# Mutating a nanobody against an ANTAR domain-containing protein

The surface covered by this nanobody was a mostly helical patch, with an adjoining loop, on an ANTAR domain-containing protein from Thiomonas.

Target sequence: MISRLEAAQRVIAMARLGRKPTRDAARQTLDMIDLAENQLKRHSGSGVFDLSAARAAAAVLALDHLPNEATCIGAVRVLGWTISQLRENDPA

Starting nanobody: QVQLQESGGGLVQPGGSLRLSCAASGTILSKYSTGWYRQAPGKERELVASILKSGKTFYAESVEGRFTISRDNVKNTLYLQMNSLKPEDTAMYYCRDNKYNSWGQGTQVTVSS

Here is the predicted structure of the unmutated complex.
């Protein structure tokens, strides 16, 4: 899960810099965020992790557009926080 | 066994302030990330503020600039300073331990005239 969230974060970070992903990479990014949020809900319960800002950025990319800077910043921030919390829970 | 005890909730007028406390036992708050969550009636629980073991903080956009999370490592206690309170902040507030996924019982915050 962590590596997929990191990959999604990299795609959105590059989009902030004006580098649009391929259509396939954009769709894959959205799918990874959806799968991760569903898995996090199952393991940690509703409302513990909220990836809606990341999903919003990925949805714009999936429509073949660049999200605005604020949208990208919000998405990268929430993904970074989620990754950091998951790493603290992974003892092995 | 992890125990988390929230306190400091109450009724306050819009624009007022409250300070929430979460006293912890069975875990060391400075070794893991912790945070405050809230749940209003009929809504899902949402993150309000979190602090990593490093001390780095994260806030929901709806509270950024108004709320401050902090930790007292000597008392093993997590705090949430809530300023400029709005009716939308009305909720049960919970602290959570990231390591053990443990929750307190909650403290009610009600912002109403």
């Amino acid at each position: 899960m962590i590596s997929r969230l990191e990959a999604a974060q990299r795609v959105i970070a590059m989009a902030r810099l004006g580098r649009k992903p391929t259509r396939d990479a954009a769709r894959q990014t959205l799918d990874m965020i959806d799968l991760a949020e569903n898995q996090l809900k199952r393991h940690s319960g509703s409302g513990v992790f909220d990836l809606s800002a990341a999903r919003a950025a990925a949805a714009v990319l999936a429509l073949d557009h660049l999200p605005n800077e604020a949208t990208c910043i919000g998405a990268v921030r929430v993904l970074g926080w989620t990754i950091s919390q998951l790493r603290e829970n992974d003892p092995a | 066994q992890v125990q988390l005890q929230e306190s400091g909730g109450g009724l306050v007028q819009p624009g007022g302030s409250l300070r929430l406390s979460c006293a912890a036992s069975g875990t060391i708050l400075s070794k893991y990330s912790t945070g405050w969550y809230r749940q209003a009636p009929g809504k899902e629980r949402e993150l309000v503020a979190s602090i990593l073991k490093s001390g780095k903080t994260f806030y929901a956009e709806s509270v950024e600039g108004r709320f401050t999370i902090s930790r007292d490592n000597v008392k093993n206690t997590l705090y949430l300073q809530m300023n400029s309170l709005k009716p939308e902040d009305t909720a049960m507030y919970y602290c959570r331990d990231n390591k053990y996924n443990s929750w307190g019982q909650g403290t009610q915050v009600t912002v109403s005239s």

Both chains are numbered sequentially, without an antibody numbering scheme. All structures and effects described here came from computational prediction and may not reflect real binding.

One target helix presented Arg77, Val78, Trp81, Ser84, Gln85, Glu88 and Asn89. The nanobody's CDR2 lay along it, while CDR1 and CDR3 made hydrogen bonds near its end. Val48, in the target's loop, rested against the nanobody's Tyr37, Arg96 and Trp103. Each trial mutated the parent sequence, meaning the best design up to that point.

## Trial 1: S50F+F58Y

S50F+F58Y appeared strongly detrimental to predicted binding. In the parent's CDR2, Ser50 had touched the target's Trp81 and hydrogen-bonded to Gln85, while Phe58 lay against Arg77, Val78 and Trp81. The variant could not be placed reliably. Phenylalanine cannot make serine's hydrogen bond and may have crowded Trp81, but the added hydroxyl at 58 could also have contributed.

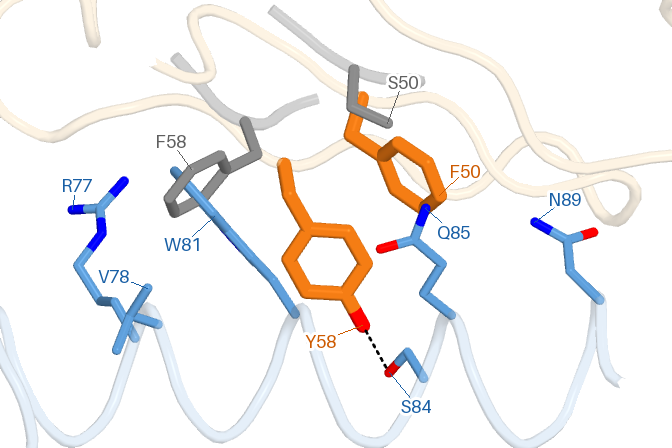
S50F+F58Y near the target's Arg77, Trp81 and Gln85, with old side chains gray, new ones orange and target residues blue. Only one of the repeated predictions is pictured each time, with dashes for its possible hydrogen bonds; a bond that most other predictions lack is treated as absent in the text.

## Trial 2: F58M

Modeling suggested that, upon the F58M mutation, the binder lost affinity for the target. Its position on the helix became uncertain. Methionine is hydrophobic but flexible, and probably could not replace the flat ring that had fitted against the target's Arg77, Val78 and Trp81.

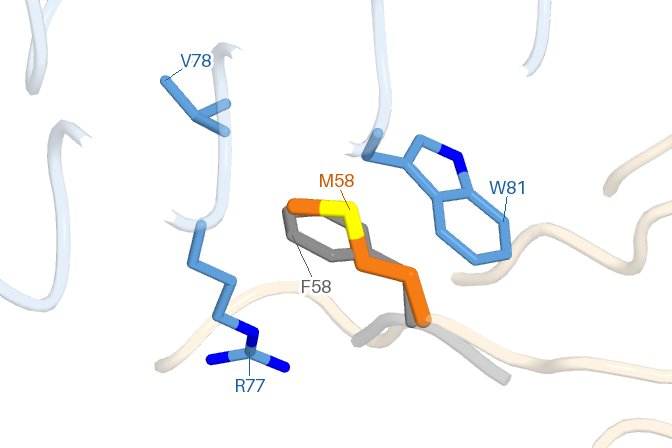
F58M beside the target's Arg77, Val78 and Trp81.

## Trial 3: K53R+F58K

All told, the K53R+F58K variant was predicted to bind much more weakly. No dependable complex emerged. K53R preserved the positive charge next to the target's Glu88, whereas F58K replaced a ring with a positive charge next to Arg77. Lost packing and repulsion at 58 were plausible causes, though the mutations were not separated.

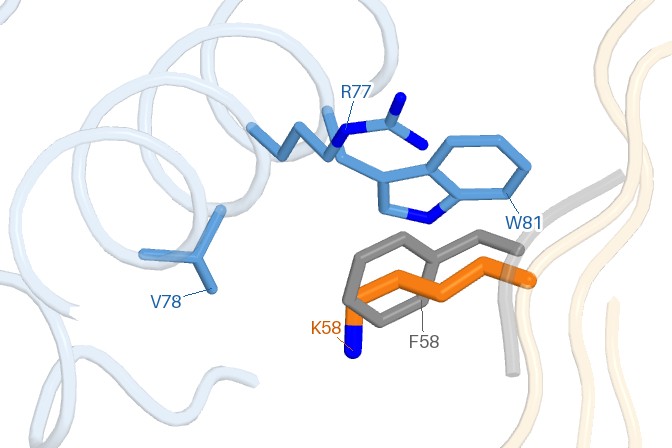
F58K beside the target's Arg77, Val78 and Trp81.

## Trial 4: N98Y+K99R

N98Y+K99R was evaluated for its effect on binding, and the prediction was very unfavorable. In CDR3, Asn98 had hydrogen-bonded to the target's Asn89 and the backbone of Gln85, while Lys99 only grazed Asn89. Tyrosine was unlikely to reproduce the short amide's bonds, but without a well-defined complex the cause remained open.

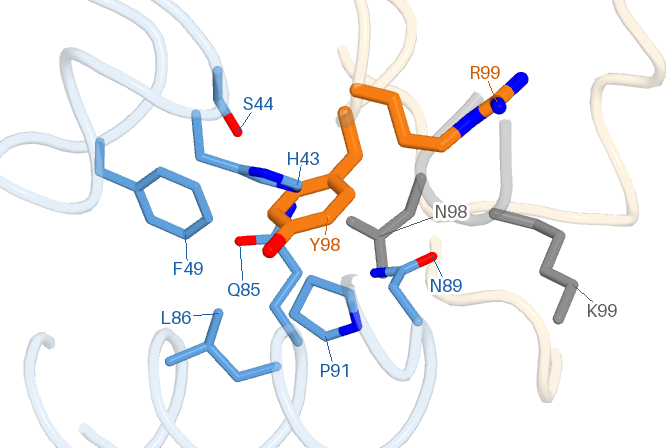
N98Y+K99R near the target's Phe49, Gln85, Asn89 and Pro91.

## Trial 5: L52F+N98F+K99R

L52F+N98F+K99R was likely, by the prediction, to benefit binding relative to the parent sequence. Leu52 had touched the target's Trp81 and Ser84, and Phe52 extended this contact to Gln85 and Glu88. Phe98 traded asparagine's hydrogen bonds for packing against Val48, Phe49, Trp81 and Gln85, while Arg99 remained peripheral.

The binder's Leu47 also reached Trp81, although Ser33 lost its hydrogen bonds to Glu88 and Ser50 its bond to Gln85. Broader nonpolar contact presumably outweighed these losses, but no single mutation could be credited. All three were carried forward.

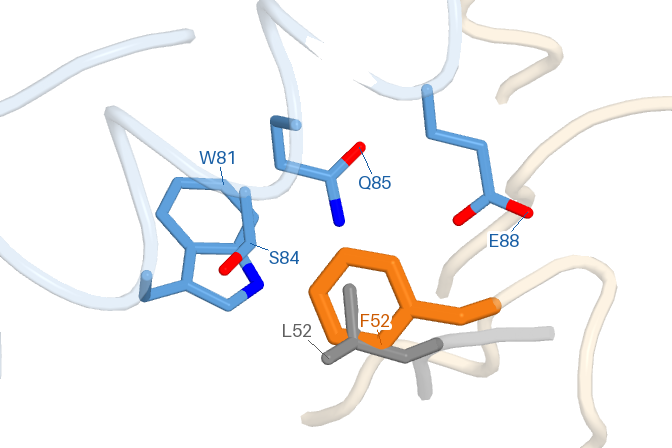
L52F beside the target's Trp81, Ser84, Gln85 and Glu88.

## Trial 6: S33R+Y59A+F98Y

In silico, the affinity of S33R+Y59A+F98Y declined sharply relative to the parent sequence. The model found no convincing arrangement. Ser33 in CDR1 had hydrogen-bonded to the target's Gln85 and Asn89, where arginine may have been too long. Tyr59 had bound Arg77 through its backbone, which alanine retains. Tyr98 added a hydroxyl to a largely nonpolar contact, and had now featured in two losing combinations.

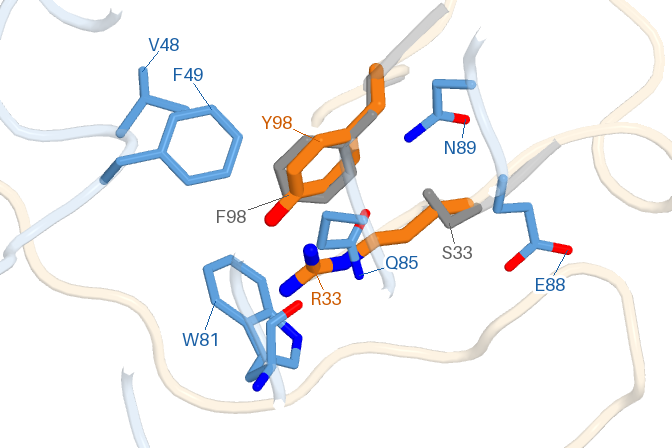
S33R+F98Y, laid onto the earlier design's pose, near the target's Phe49, Trp81, Gln85, Glu88 and Asn89.

## Trial 7: F58G

F58G appeared highly detrimental to modeled binding. Glycine removed the side chain that covered the target's Arg77 and Trp81, and the binder no longer settled into a clear position. The loss exceeded that seen earlier with methionine, suggesting that hydrophobic bulk helped here and an aromatic ring helped more.

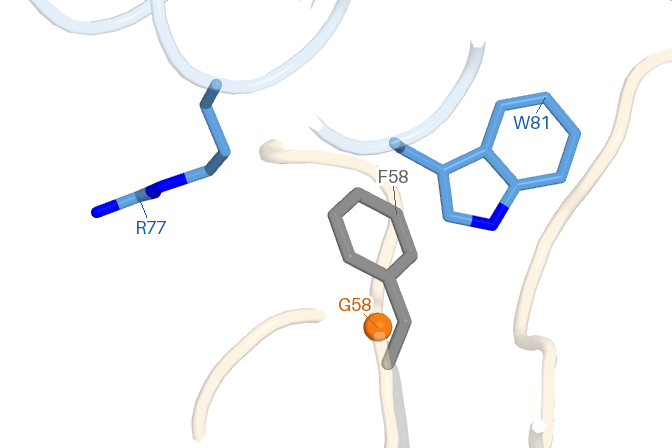
F58G beside the target's Arg77 and Trp81.

## Trial 8: Y32F

Modeling suggested that, upon the Y32F mutation, the binder gained affinity. This CDR1 residue only brushed the target's Asn89, with or without its hydroxyl, so the contacts did not explain the gain. Phe32 joined the parent sequence.

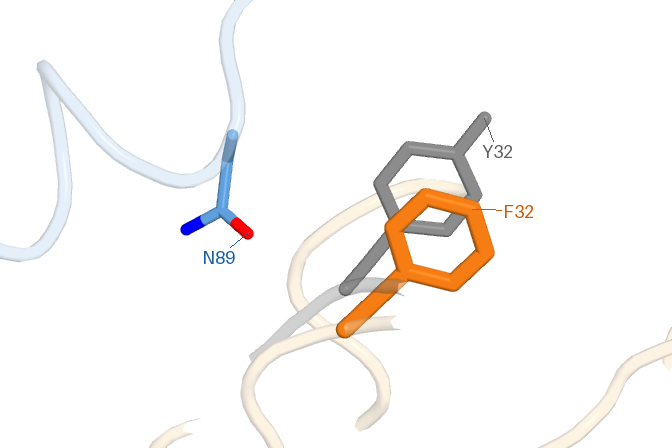
Y32F near the target's Asn89.

## Trial 9: F32Y+K53T+F98S

All told, F32Y+K53T+F98S was expected to bind far more weakly. Its placement was unresolved. The variant undid the preceding gain, shortened the side chain lying against the target's Glu88, and removed the ring at 98 from Trp81, Gln85 and Asn89. Serine could hardly have filled that space, although its share of the loss was unknown.

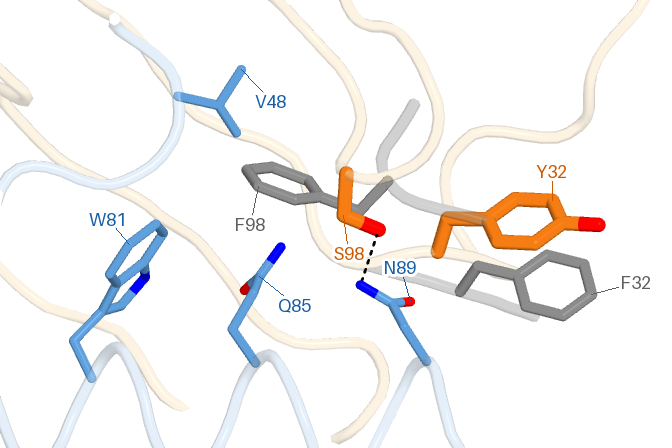
F98S+F32Y near the target's Val48, Trp81, Gln85 and Asn89.

## Trial 10: F32N+F52Y+F58E

F32N+F52Y+F58E was assessed for its effect on binding, and the computed verdict was strongly unfavorable. No credible complex formed in the model. All three mutations added polarity, at the interface's edge (32) or over the target's Trp81 (52 and 58). Glu58 could in principle have paired with Arg77, but it sacrificed a ring whose loss had already been costly on its own.

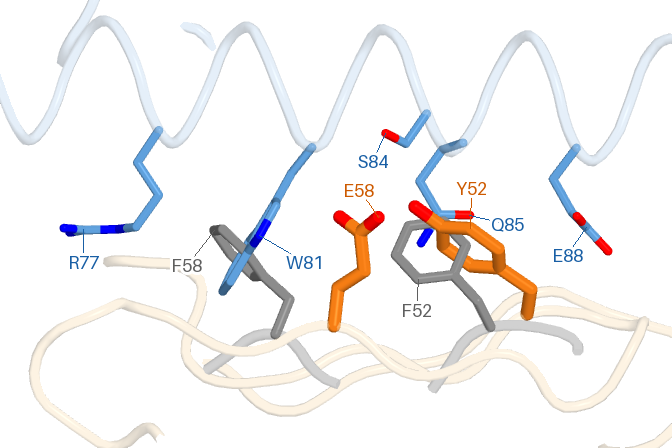
F52Y+F58E beside the target's Arg77, Trp81, Ser84, Gln85 and Glu88.

## Trial 11: K53S+R96F

K53S+R96F was predicted to be beneficial for binding relative to the parent sequence. Ser53 kept lysine's backbone hydrogen bond to the target's Glu88 and added one from its hydroxyl. In CDR3, Phe96 replaced a charged side chain against Val48 with a nonpolar one, a natural partner for valine.

Elsewhere, the binder's Ser50 regained its bond to Gln85, Phe98 renewed contact with Val48, and Arg99 settled against Asn89. Either mutation could have driven the improvement, and both were kept.

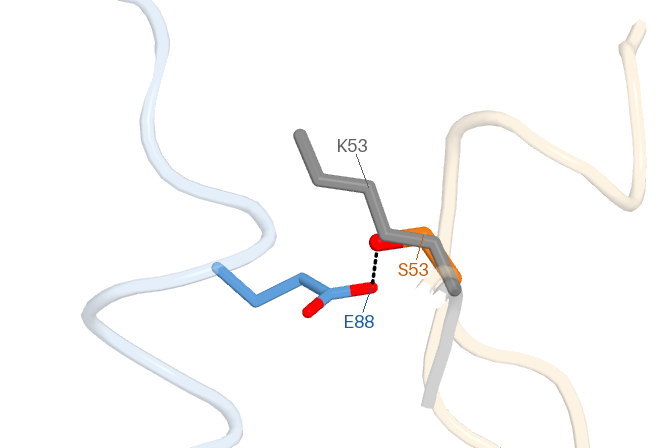
K53S beside the target's Glu88.

## Trial 12: K31L+F98W+R99P

In silico, the affinity of K31L+F98W+R99P fell far below that of the parent sequence. The binding geometry could not be established. Lys31 had scarcely reached the target's Glu88, but Phe98 had nestled among Val48, Phe49, Trp81, Gln85 and Asn89. Tryptophan may have been too large there, or proline may have distorted CDR3 while removing Arg99's contact with Asn89.

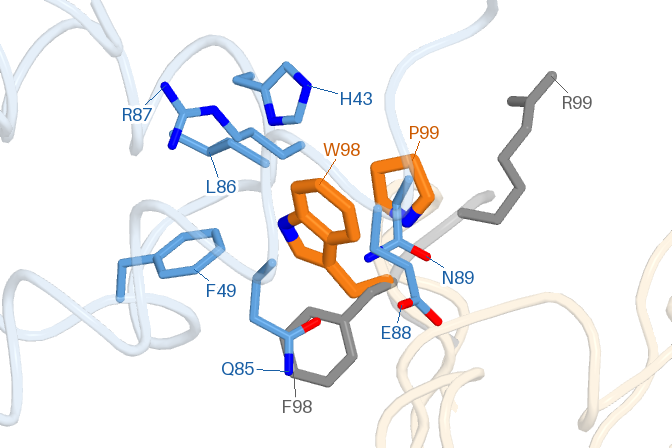
F98W+R99P, laid onto the earlier design's pose, near the target's His43, Phe49, Gln85 and Asn89.

## Trial 13: F32W+F52Y+N101E

F32W+F52Y+N101E appeared detrimental to predicted binding. Trp32 made firmer contact with the target's Asn89, but Tyr52 no longer touched Gln85. In CDR3, Glu101 kept asparagine's hydrogen bond to Ser44 and reached Pro91, yet lost the bond to the His43 backbone, for which a carboxylate offers no donor.

The binder also lost Ser50's bond to Gln85, Ser53's backbone bond to Glu88 and Phe98's contact with Val48. New contacts at the rim apparently did not offset a looser center.

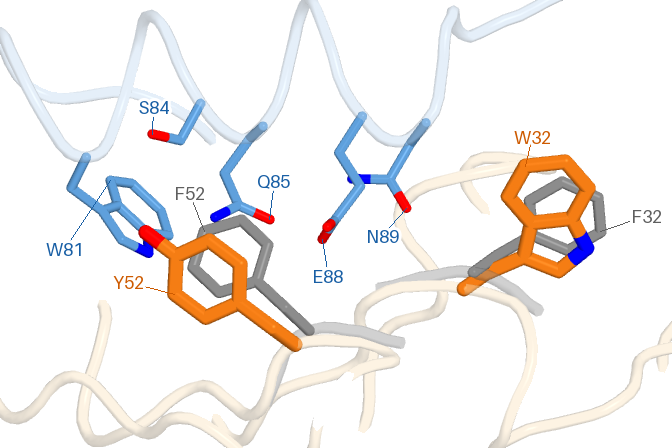
F52Y+F32W beside the target's Trp81, Ser84, Gln85, Glu88 and Asn89.

## Trial 14: T34S+Y100H

Modeling suggested that, with T34S+Y100H, the binder retained about the same affinity. Neither position 34 in CDR1 nor position 100 in CDR3 contacted the target consistently, before or after mutation. The parent sequence was unchanged.

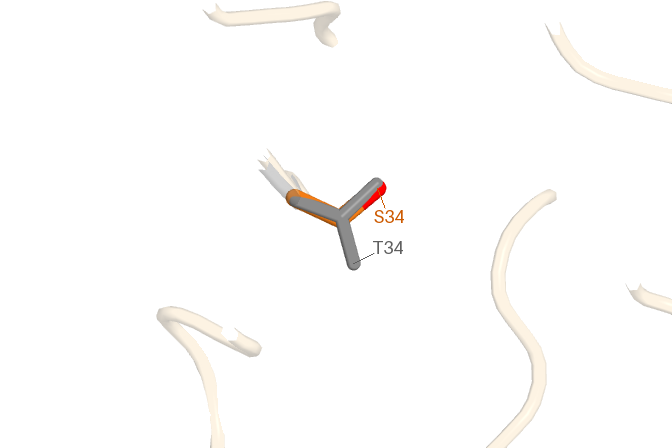
T34S, with no target residue close enough to be drawn.

## Trial 15: F52L+S53K

All told, the F52L+S53K variant was computed to bind much more weakly. Both mutations restored starting residues. Leu52 touched the target's Ser84 and Glu88 but missed Trp81 and Gln85, and Lys53 lacked serine's side-chain bond to Glu88. The binder's Ser33 also lost a bond to Glu88, and Arg99 its packing against Asn89. The result supported Phe52 and Ser53 as a pair, without ranking them.

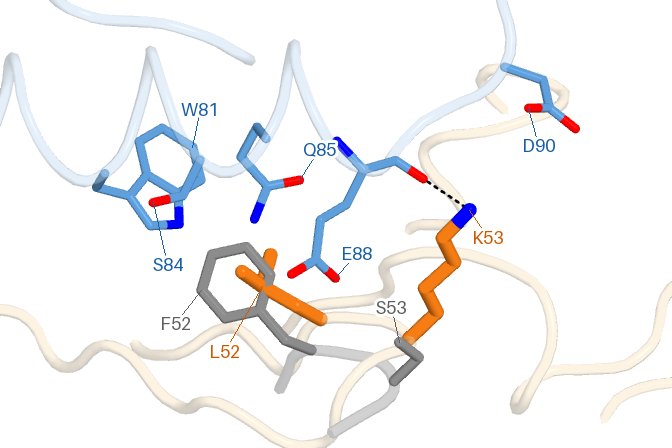
F52L+S53K beside the target's Trp81, Ser84, Gln85 and Glu88.

## Trial 16: K31R+Y100H

K31R+Y100H was evaluated for its effect on binding, and the prediction was neutral. Arg31 preserved lysine's charge and its glancing approach to the target's Glu88, while His100 again made no lasting contact. Neither mutation was adopted.

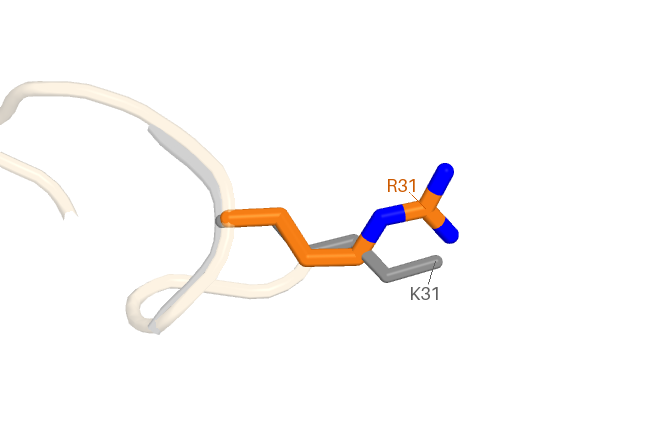
K31R, with no target residue near enough to be shown.

## Trial 17: S33G+S50W+F52R

S33G+S50W+F52R was likely, according to the model, to be very detrimental to binding relative to the parent sequence. Gly33 gave up serine's hydrogen bonds to the target's Gln85, Glu88 and Asn89. Trp50 still touched Trp81 and bonded to Gln85, but lost serine's bond to Trp81. Arg52 gained a salt bridge with Glu88 and a hydrogen bond to Ser84 while leaving Trp81 and Gln85.

The binder's Ser54 gained a bond to Glu88, but Phe98 lost Val48 and Trp81, and Arg99 lost Asn89. The new polar contacts seemed a poor exchange for the packing and bonds they displaced.

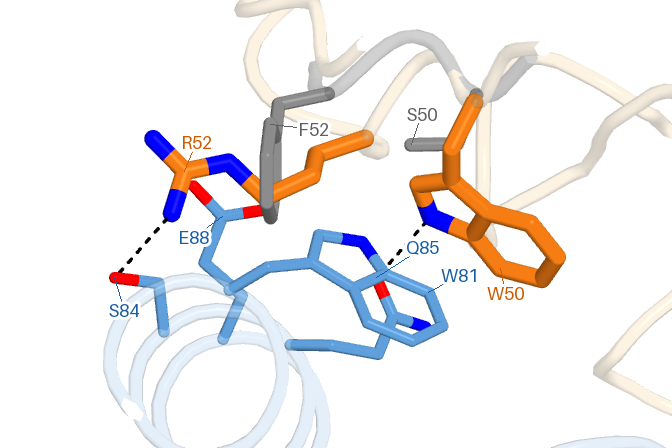
F52R+S50W beside the target's Trp81, Ser84, Gln85 and Glu88.

## Trial 18: F32M

In silico, the F32M variant's affinity was on par with the parent sequence. Met32 skimmed the target's Glu88, where phenylalanine had skimmed both Glu88 and Asn89. Neighboring Ser33 lost its hydrogen bonds to Asn89 and its side-chain bond to Glu88, against which it now packed, at no evident cost. A ring thus seemed unnecessary at 32, though the parent sequence kept Phe32.

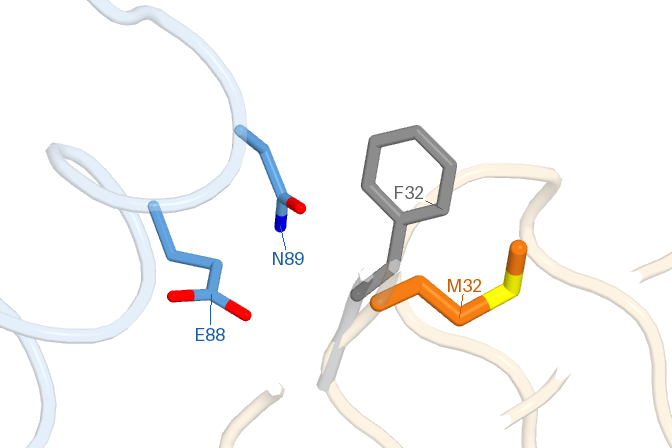
F32M near the target's Glu88 and Asn89.

## The final design

The best design came from trial 11 and carried Y32F+L52F+K53S+R96F+N98F+K99R. Its modeled interface was well defined, and it was predicted to bind far better than the starting nanobody.

Final sequence: QVQLQESGGGLVQPGGSLRLSCAASGTILSKFSTGWYRQAPGKERELVASIFSSGKTFYAESVEGRFTISRDNVKNTLYLQMNSLKPEDTAMYYCFDFRYNSWGQGTQVTVSS

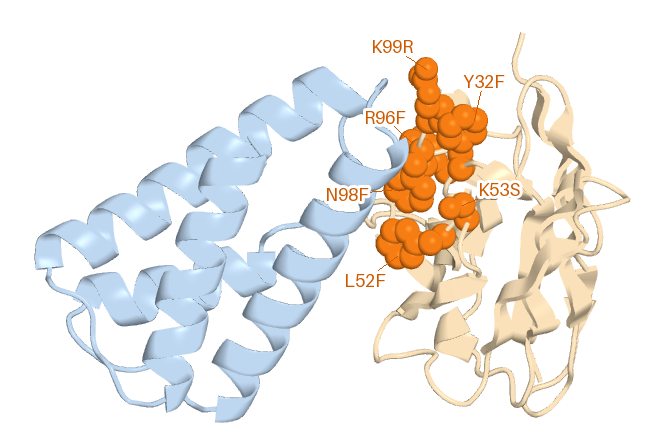
The final complex, with the target pale blue, the binder pale orange and side chains that differ from the start as orange spheres.

## What the target wanted from a binder

The predictions favored nonpolar cover for the target's Trp81, supplied by phenylalanines at binder positions 52, 58 and 98 together with Leu47. Evidence was clearest at 58, where single substitutions were costly. Phe98 also bridged to the target's loop, where Val48 met the binder's Tyr37, Phe96 and Trp103.

Around this core, the favored design used small hydrogen-bonding side chains: Ser33, Ser50 and Ser53 for the target's Gln85, Glu88 and Asn89, and Asn101 for His43 and Ser44. The target's Arg77 was held by the binder's Tyr59 backbone and a salt bridge from Glu64. Position 32 did better with phenylalanine than tyrosine and accepted methionine, while 31, 34 and 100 tolerated the conservative mutations tried.

Above all, the predictions argued against giving up the ring at 58. They also disfavored bulky residues at 33 or 50, polar or charged replacements for Phe52 or Phe98, and tryptophan at 98 alongside proline at 99, although these were tested only in combination with other mutations.